Changing a minibinder's interface with HEAT repeat-containing protein 1

The starting design is a helical minibinder of 91 residues that lays its first two helices against HEAT repeat-containing protein 1 from Rotaria sp. Silwood2. All structures and effects on binding described here are computed, and none has been tested by experiment.

The target sequence, possibly one domain of the protein, is: MRLSEETFRPLFYTIYEWAVYNEPPSATKEEPLWRQIHYQILLKTRSNLSKVRLATLNVLQELSRKLGMNYQSLLPEAIPFMAELMEDPNDEVEKTCHRVIVDMESTLGESLQDYFNN

The starting binder sequence is: MDKWNKLISIAVDILLLVKNKEELKQFLDIGMKILDFLEEIDDAEDEESKKKIRKEARKRLNEMAEKVKNKEIREKLEELINVAEEIMESQ

Predicted complex (target, then binder):
């Protein structure tokens, strides 16, 4: 699916509203603002709109690619949300989630299967 | 090349660079303004109107980016604006 203004506008406005109404604290070395933003993106994986859920996966993929090994510290928060998307009723979201997990495994150099196997 | 993918990549670069509420708000304000201009172009009736909107967008967006004190963030915002203008030209 092609990413477009209509796919990302709701996600972008969500981050804006969070920043305006919650007055996030300034970043520190241990608590950069993108950690807080990462969690807000994860919350949108539960949006009623499949295009928003798909958009969250694309942003998470880009974030993990740019952070590289540093993304590993965020995985515990992300795993429950991605596990839900692996069984998403929308076929494109489900397939995209599996691809993103494979991409994250490549970036981290390790399997994530232990996190998803109960 | 998909210009939207490039726009998102740059936007994530900026998210990773912002350190405080002021920088985050400046980035988000610019992003929301880009989206507003894209909607104006989509609603425009003819190419002359679209040209006026693109000219105003470049002026306004660059004015907003100039207020950002952090050089690295400002340079990334300029990249973001350039890609946004390419998207506006394709409409």
């Amino acid at each position: 699916m092609r990413l477009s203004e209509e796919t990302f506008r709701p996600l972008f406005y969500t981050i804006y509203e969070w920043a305006v109404y919650n007055e996030p604290p300034s970043a520190t070395k241990e608590e950069p603002l993108w950690r807080q933003i990462h969690y807000q993106i994860l919350l949108k994986t539960r949006s009623n709109l499949s295009k928003v859920r798909l958009a969250t996966l694309n942003v998470l993929q880009e974030l993990s690619r740019k952070l590289g090994m540093n993304y590993q510290s965020l995985l515990p928060e992300a795993i429950p949300f991605m596990a839900e998307l692996m069984e998403d009723p929308n076929d494109e979201v489900e397939k995209t989630c599996h691809r993103v997990i494979v991409d994250m495994e490549s970036t981290l150099g390790e399997s994530l299967q232990d996190y998803f196997n109960n | 090349m998909d210009k939207w993918n490039k726009l998102i990549s740059i936007a994530v670069d900026i998210l990773l660079l912002v350190k405080n509420k002021e920088e985050l708000k400046q980035f988000l304000d610019i992003g929301m303004k880009i989206l507003d201009f894209l909607e104006e172009i989509d609603d425009a009736e003819d190419e002359e109107s679209k040209k006026k909107i693109r000219k105003e967008a470049r002026k306004r967006l660059n004015e907003m980016a100039e207020k950002v004190k952090n050089k690295e963030i400002r340079e990334k915002l300029e990249e973001l604006i350039n890609v946004a203008e390419e998207i506006m030209e394709s409409q």

On the binder's first helix, V12, L15 and L16 cover a largely nonpolar surface that includes target W34, I37 and L63, while binder D13 forms a salt bridge with target K66. The second helix runs along target F12, I15, Y16 and A19, and its acidic D36 and E39 pair with target R9. Each candidate is made from, and compared with, the best design so far, called the parent sequence.

Where A to M at position 11 is made, the binder's predicted affinity climbs. The alanine, on the first helix, has no steady contact with the target, whereas methionine reaches target F8 and F12. Its long, flexible, nonpolar side chain probably fills space left open beside these rings. M11 is carried forward.

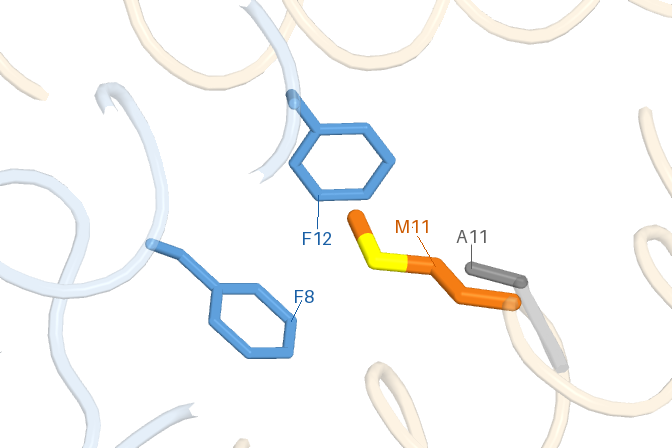
A to M at binder position 11 beside target F8 and F12, with the old side chain gray, the new one orange and target residues blue. In every panel, a dashed line is a polar contact in that particular model; the text goes by what most predictions agree on, which may be fewer bonds.

The model suggests that N to P at position 5, L to Y at position 16 and L to M at position 35 together leave affinity far lower than before. No reliable bound arrangement emerges. In the parent sequence, N5 only grazes target M1, L16 lies among target W34, L63, K66 and L67, and L35 meets target E5, F8, R9 and F12. Proline could disturb the first helix and tyrosine could crowd its site, but these effects cannot be separated.

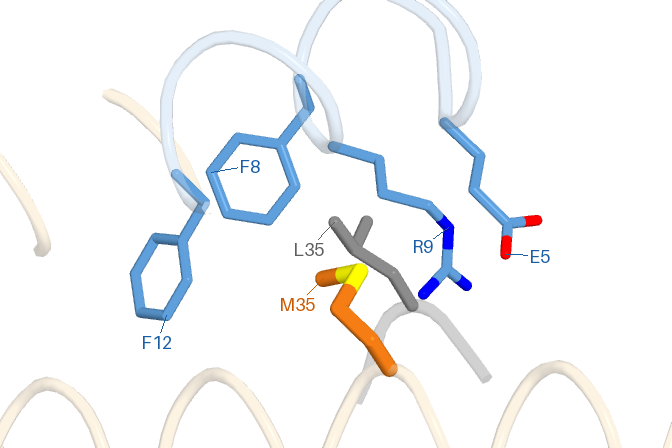
L to M at binder position 35, with target E5, F8, R9 and F12.

With V to N at position 12, L to W at position 15, L to Y at position 24 and L to I at position 28, predicted affinity trails far behind that of the parent sequence. The model cannot place this candidate with confidence. All the replaced side chains are aliphatic and touch the target, L15 at target I37 and L24 among target I15, W18, A19, L33 and I37. Adding bulky rings and a polar amide plausibly spoils this close fit.

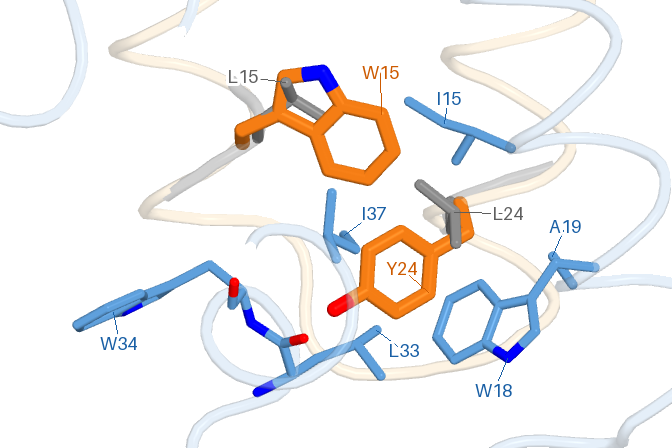
L to Y at binder position 24 and L to W at position 15, laid onto the earlier pose, with target I15, W18, A19, L33, W34 and I37.

For K to E at position 19 with E to Q at position 39, the computed effect on binding is unfavorable. Binder K19, in the loop between the first two helices, makes a backbone hydrogen bond with target A27, but glutamate only brushes that residue and target L33. Since the bond involves no side chain, its loss suggests a shifted loop. Neutral glutamine at 39 also gives up the salt bridge to target R9. Either loss could matter, and the parent sequence stays.

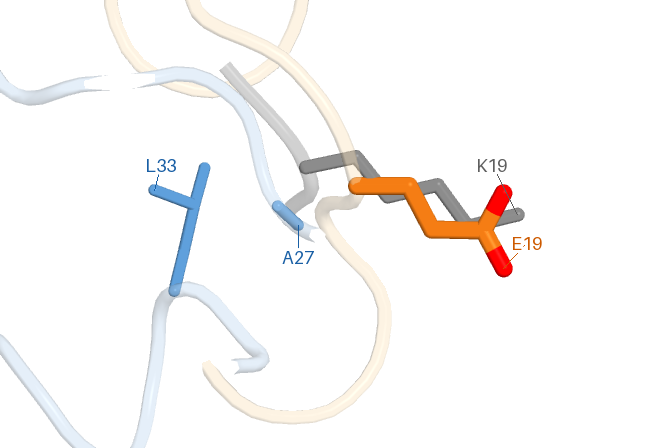
K to E at binder position 19, with target A27 and L33.

The model's verdict on V to A at position 12 with L to S at position 16 is greatly reduced binding. It finds no dependable pose. These residues sit a helical turn apart and jointly cover target L63 and K66, whose long side chain offers nonpolar surface as well as charge. Shortening both probably leaves that patch poorly covered.

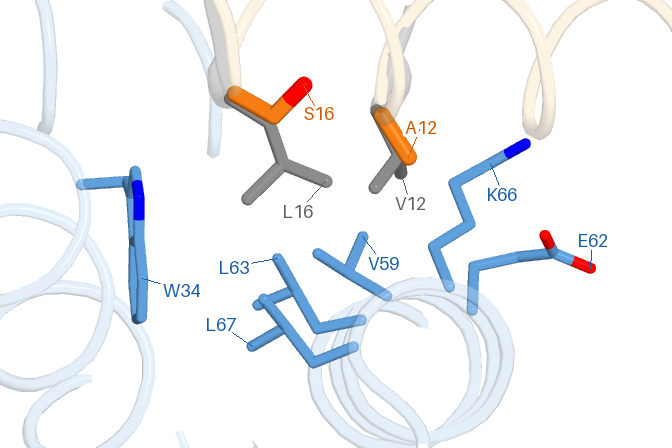
V to A at binder position 12 and L to S at position 16, laid onto the earlier pose, with target W34, V59, E62, L63, K66 and L67.

Where L to Q at position 24 is made alone, predicted affinity falls sharply. The complex no longer has a well-defined pose. Glutamine is similar in size to leucine, but its amide needs hydrogen-bond partners, which the side chains of target I15, A19, L33 and I37 cannot supply. This isolated change argues that the site needs a nonpolar occupant.

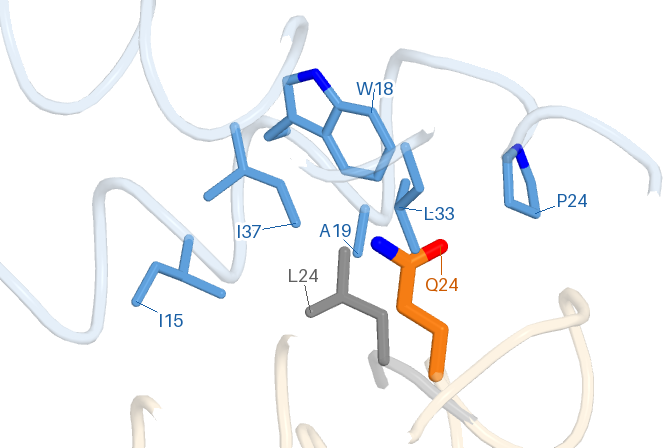
L to Q at binder position 24, with target I15, W18, A19, P24, L33 and I37.

The model suggests that M to W at position 11 with L to A at position 28 leaves affinity higher than before. Tryptophan keeps target F12, trades away F8 and reaches L11, I15 and V59. Across the interface on the binder's second helix, alanine still touches target I15 and Y16 but releases F12. The smaller residue may make room for the larger one, though neither is tested alone. Binder K25 also gains contact with target V20, and both changes enter the parent sequence.

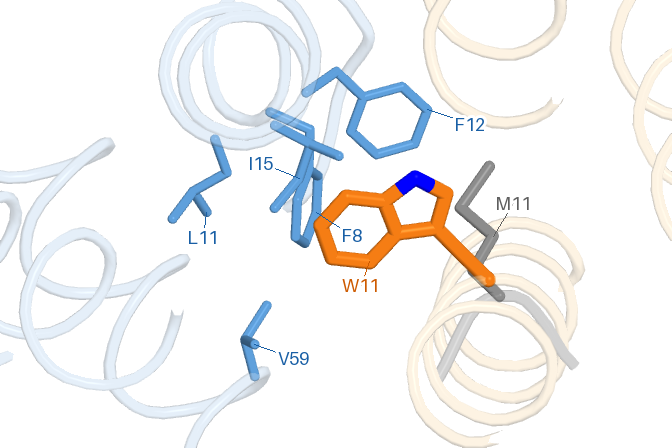
M to W at binder position 11, with target F8, L11, F12, I15 and V59.

The next candidate combines W to Q at position 4, L to F at position 7, W to M at position 11 and L to T at position 35, and its predicted affinity exceeds that of the parent sequence. Binder Q4 meets target R2 and L3, where tryptophan lay against S4, E5 and F8. Phenylalanine at 7 reaches target L3 and F12 from a position that had no steady contact. The restored methionine touches target F8, F12 and V59, and threonine adds target S4 and F8 while losing a backbone hydrogen bond to R9.

Binder I8 also gains target N58, V59 and E62, so the improvement may reflect a general repacking. All four changes are kept. A large ring at position 11 is evidently dispensable in this setting.

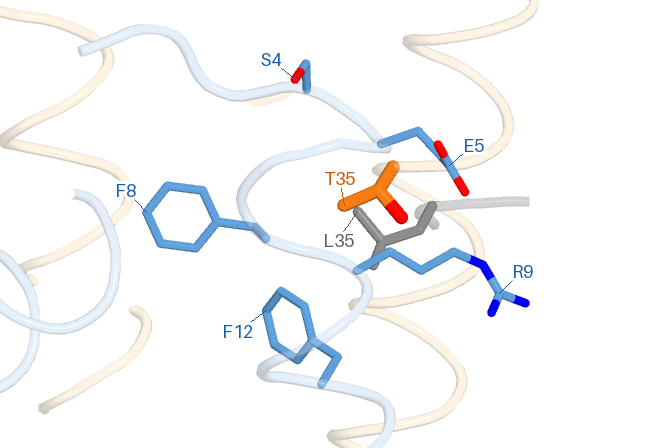
L to T at binder position 35, with target S4, E5, F8, R9 and F12.

For K to I at position 21, G to M at position 31 and T to Q at position 35, the computed effect on binding is roughly nil. Isoleucine touches target E23 and P24 but loses the lysine's hydrogen bond to the backbone of target A19. Methionine reaches target F8 and F12, and glutamine hydrogen-bonds to the backbone of target L3 and F8. Meanwhile, binder F7 loses target F12 and binder I8 loses target V59. Gains and losses appear to cancel, and the parent sequence is retained.

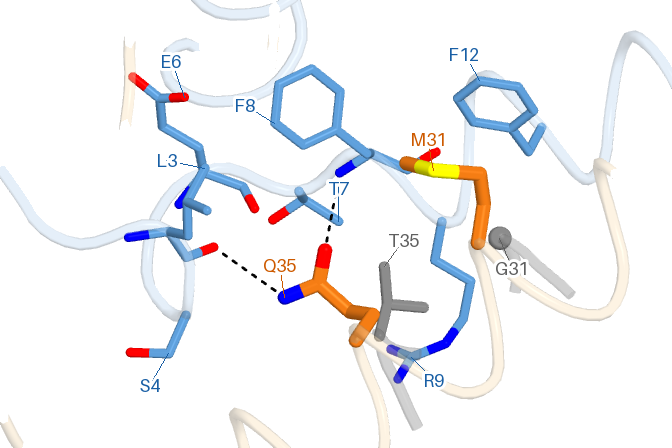
T to Q at binder position 35 and G to M at position 31, with target L3, S4, E6, T7, F8, R9 and F12.

The model's verdict on F to M at position 7, L to W at position 15, D to N at position 29 and I to V at position 87 is much weaker binding. Tryptophan adds target I41 and V59 to the leucine's contact with I37, and asparagine stays against target Y16. However, methionine exchanges target L3 and F12 for F8, and valine, on the fourth helix, also lets go of target L3. Uncovering L3 or forcing in the larger ring may outweigh the added contacts.

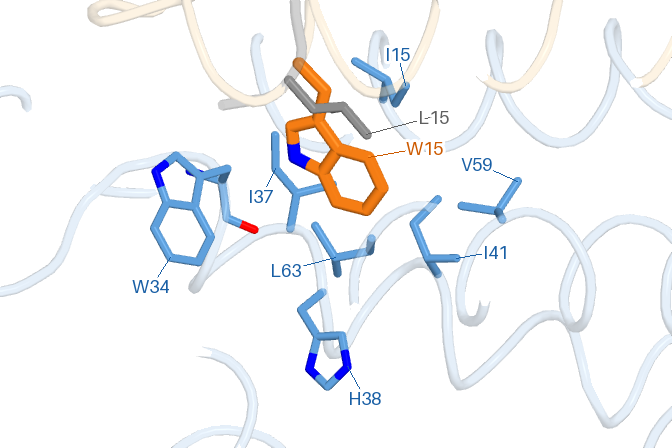
L to W at binder position 15, with target I15, W34, I37, H38, I41, V59 and L63.

Where Q to L at position 4, D to S at position 36 and S to E at position 90 are made, predicted affinity rises. Leucine keeps target R2 and L3 and adds M1 and F8, mostly nonpolar partners that suit it. The aspartate at 36 pairs with target R9 but also lies near the like-charged target E5. Serine gives up the salt bridge, removes that repulsion and hydrogen-bonds to E5. Position 90 has no steady contact before or after. The first two changes offer plausible explanations, and all three are carried forward.

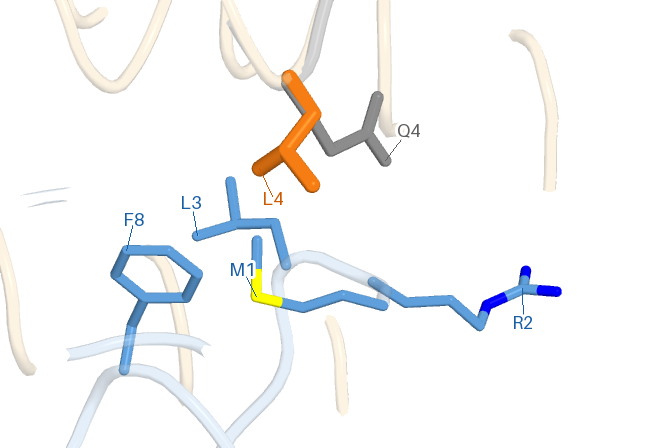
Q to L at binder position 4, with target M1, R2, L3 and F8.

The model suggests that F to M at position 7, S to G at position 9, M to L at position 11 and D to L at position 13 leave affinity much lower than before. The binder's placement becomes uncertain. Binder S9 normally hydrogen-bonds to target E62 and K66, and D13 pairs with K66, roles that glycine and leucine cannot fill. Both changes around target F12 also alter the packing, so the blame cannot be assigned.

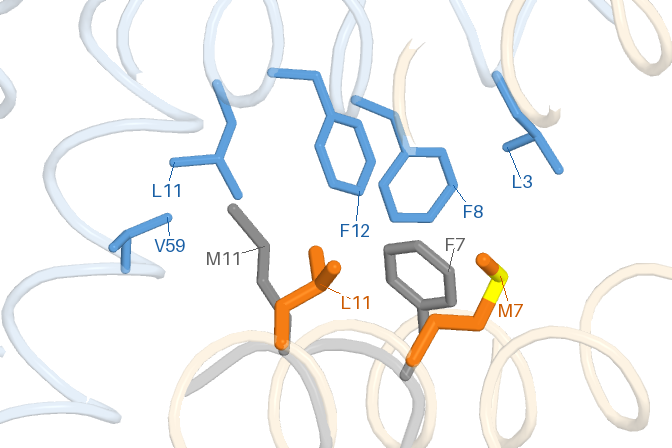
M to L at binder position 11 and F to M at position 7, with target L3, F8, L11, F12 and V59.

With N to R at position 20, predicted affinity falls far short of that of the parent sequence. This loop asparagine only skims target S26 and L33, and arginine makes no steady contact. Farther away, binder L4 loses target M1 and R2, and binder F7 moves from target L3 to F8. The local contacts do not explain so large a loss, although a change in loop shape is possible.

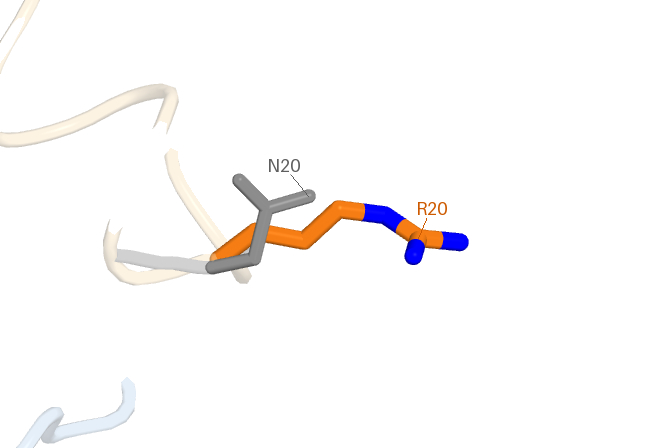
N to R at binder position 20, with the old binder laid onto the new pose and no target residue close enough to draw.

For L to K at position 4, I to N at position 8 and V to A at position 18, the computed effect on binding is strongly unfavorable. Of the leucine's partners, lysine keeps only target M1. Asparagine hydrogen-bonds to the backbone of target N58 but loses V59 and E62, and alanine gives up the valine's light touch on target I37. Binder M11 and L15 lose contacts too. The new hydrogen bond apparently cannot repay the lost nonpolar packing.

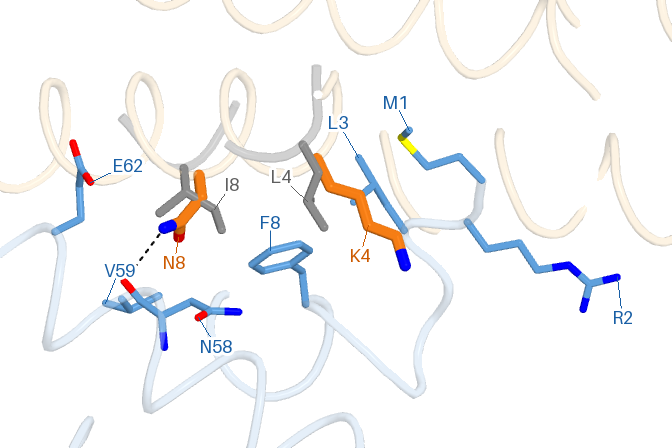
I to N at binder position 8 and L to K at position 4, with target M1, R2, L3, F8, N58, V59 and E62.

The model's verdict on F to S at position 7, L to Y at position 15, L to Q at position 16 and M to A at position 32 is severely reduced binding. No convincing complex forms. Serine and alanine remove much of the side chains that flank target F12, and binder M32 also covers target R9, Y13 and Y16. Tyrosine and glutamine bring polar groups to the surface around target I37 and W34. Any of these could contribute.

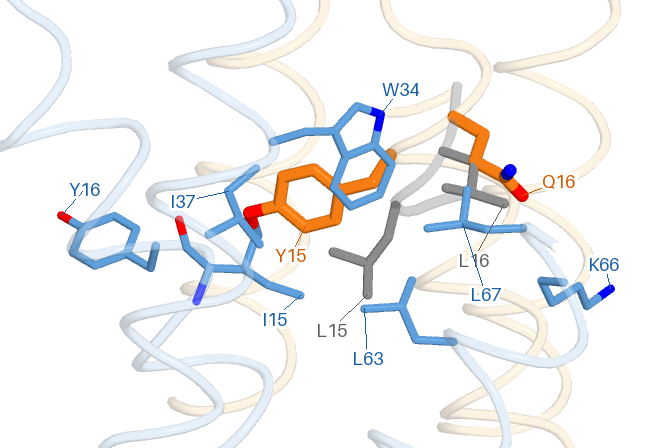
L to Y at binder position 15 and L to Q at position 16, with target I15, Y16, W34, I37, L63, K66 and L67.

Where F to M at position 7, S to Q at position 9, L to N at position 16 and F to W at position 27 are made, predicted affinity drops steeply. The pose is again unresolved. The changes disturb the contacts of binder F7 and F27 with target F12, and those of binder S9 and L16 with target K66. Tyrosine, serine, glutamine and asparagine at 16 now all accompany large losses, which suggests a preference for leucine, although none is tested alone.

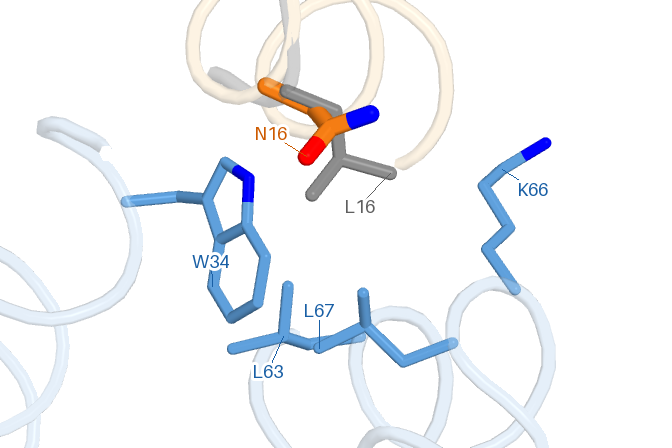
L to N at binder position 16, laid onto the earlier pose, with target W34, L63, K66 and L67.

The model suggests that L to H at position 15 leaves affinity far lower than before. This change alone is enough to lose a trustworthy pose. Leucine rests against target I37, where a flat, polar imidazole probably fits poorly. Together with the tryptophan and tyrosine candidates, this points to a site that prefers an aliphatic side chain to a ring.

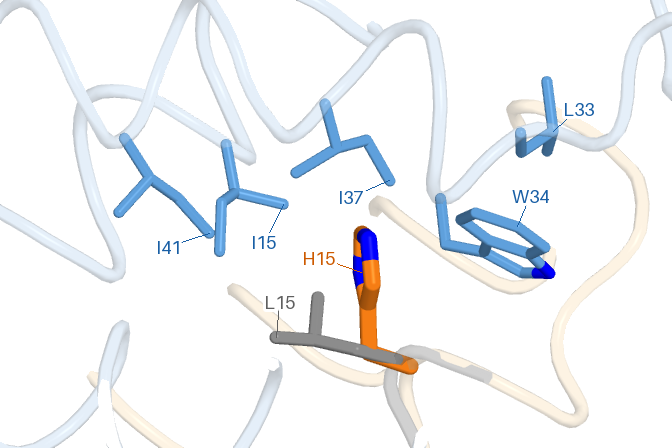
L to H at binder position 15, laid onto the earlier pose, with target I15, L33, W34, I37 and I41.

The best design overall is the candidate that introduced L4, S36 and E90, and it also carries F7, M11, A28 and T35 from earlier changes. It is predicted to bind far better than the starting design, with a confidently modeled interface.

Its sequence is: MDKLNKFISIMVDILLLVKNKEELKQFADIGMKITSFLEEIDDAEDEESKKKIRKEARKRLNEMAEKVKNKEIREKLEELINVAEEIMEEQ

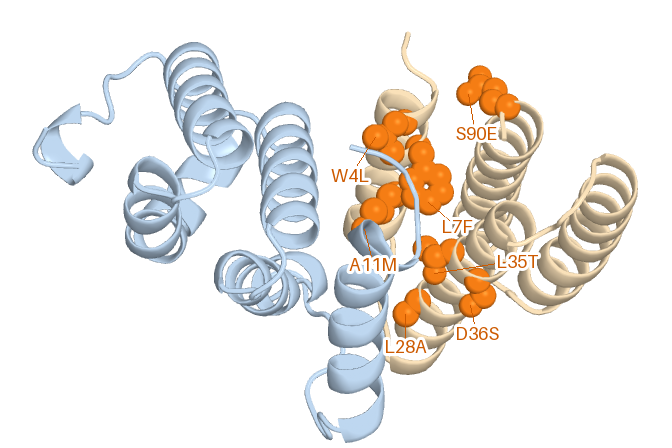
The whole final complex, with the target pale blue, the binder pale orange and the side chains that differ from the start as orange spheres.

For this target, the predictions favor a continuous nonpolar face across two helices. The clearest evidence is for leucine at binder positions 15 and 24, beside target I37, and for a long nonpolar residue such as methionine at 11, against target F8 and F12. Combined changes also support binder V12 and L16 over target L63 and K66, and binder L4, F7 and I8 around target L3, F8 and V59. Binder M32 covers target F12 and Y16, while alanine suffices at 28.

At the edges, the favored design keeps polar partners: binder S9 and D13 for target K66, a neutral S36 for target E5, and the backbone of binder K19 for target A27. The predictions argue against polar side chains in the nonpolar face, rings at position 15, arginine at position 20, and shrinking positions 12 and 16 together.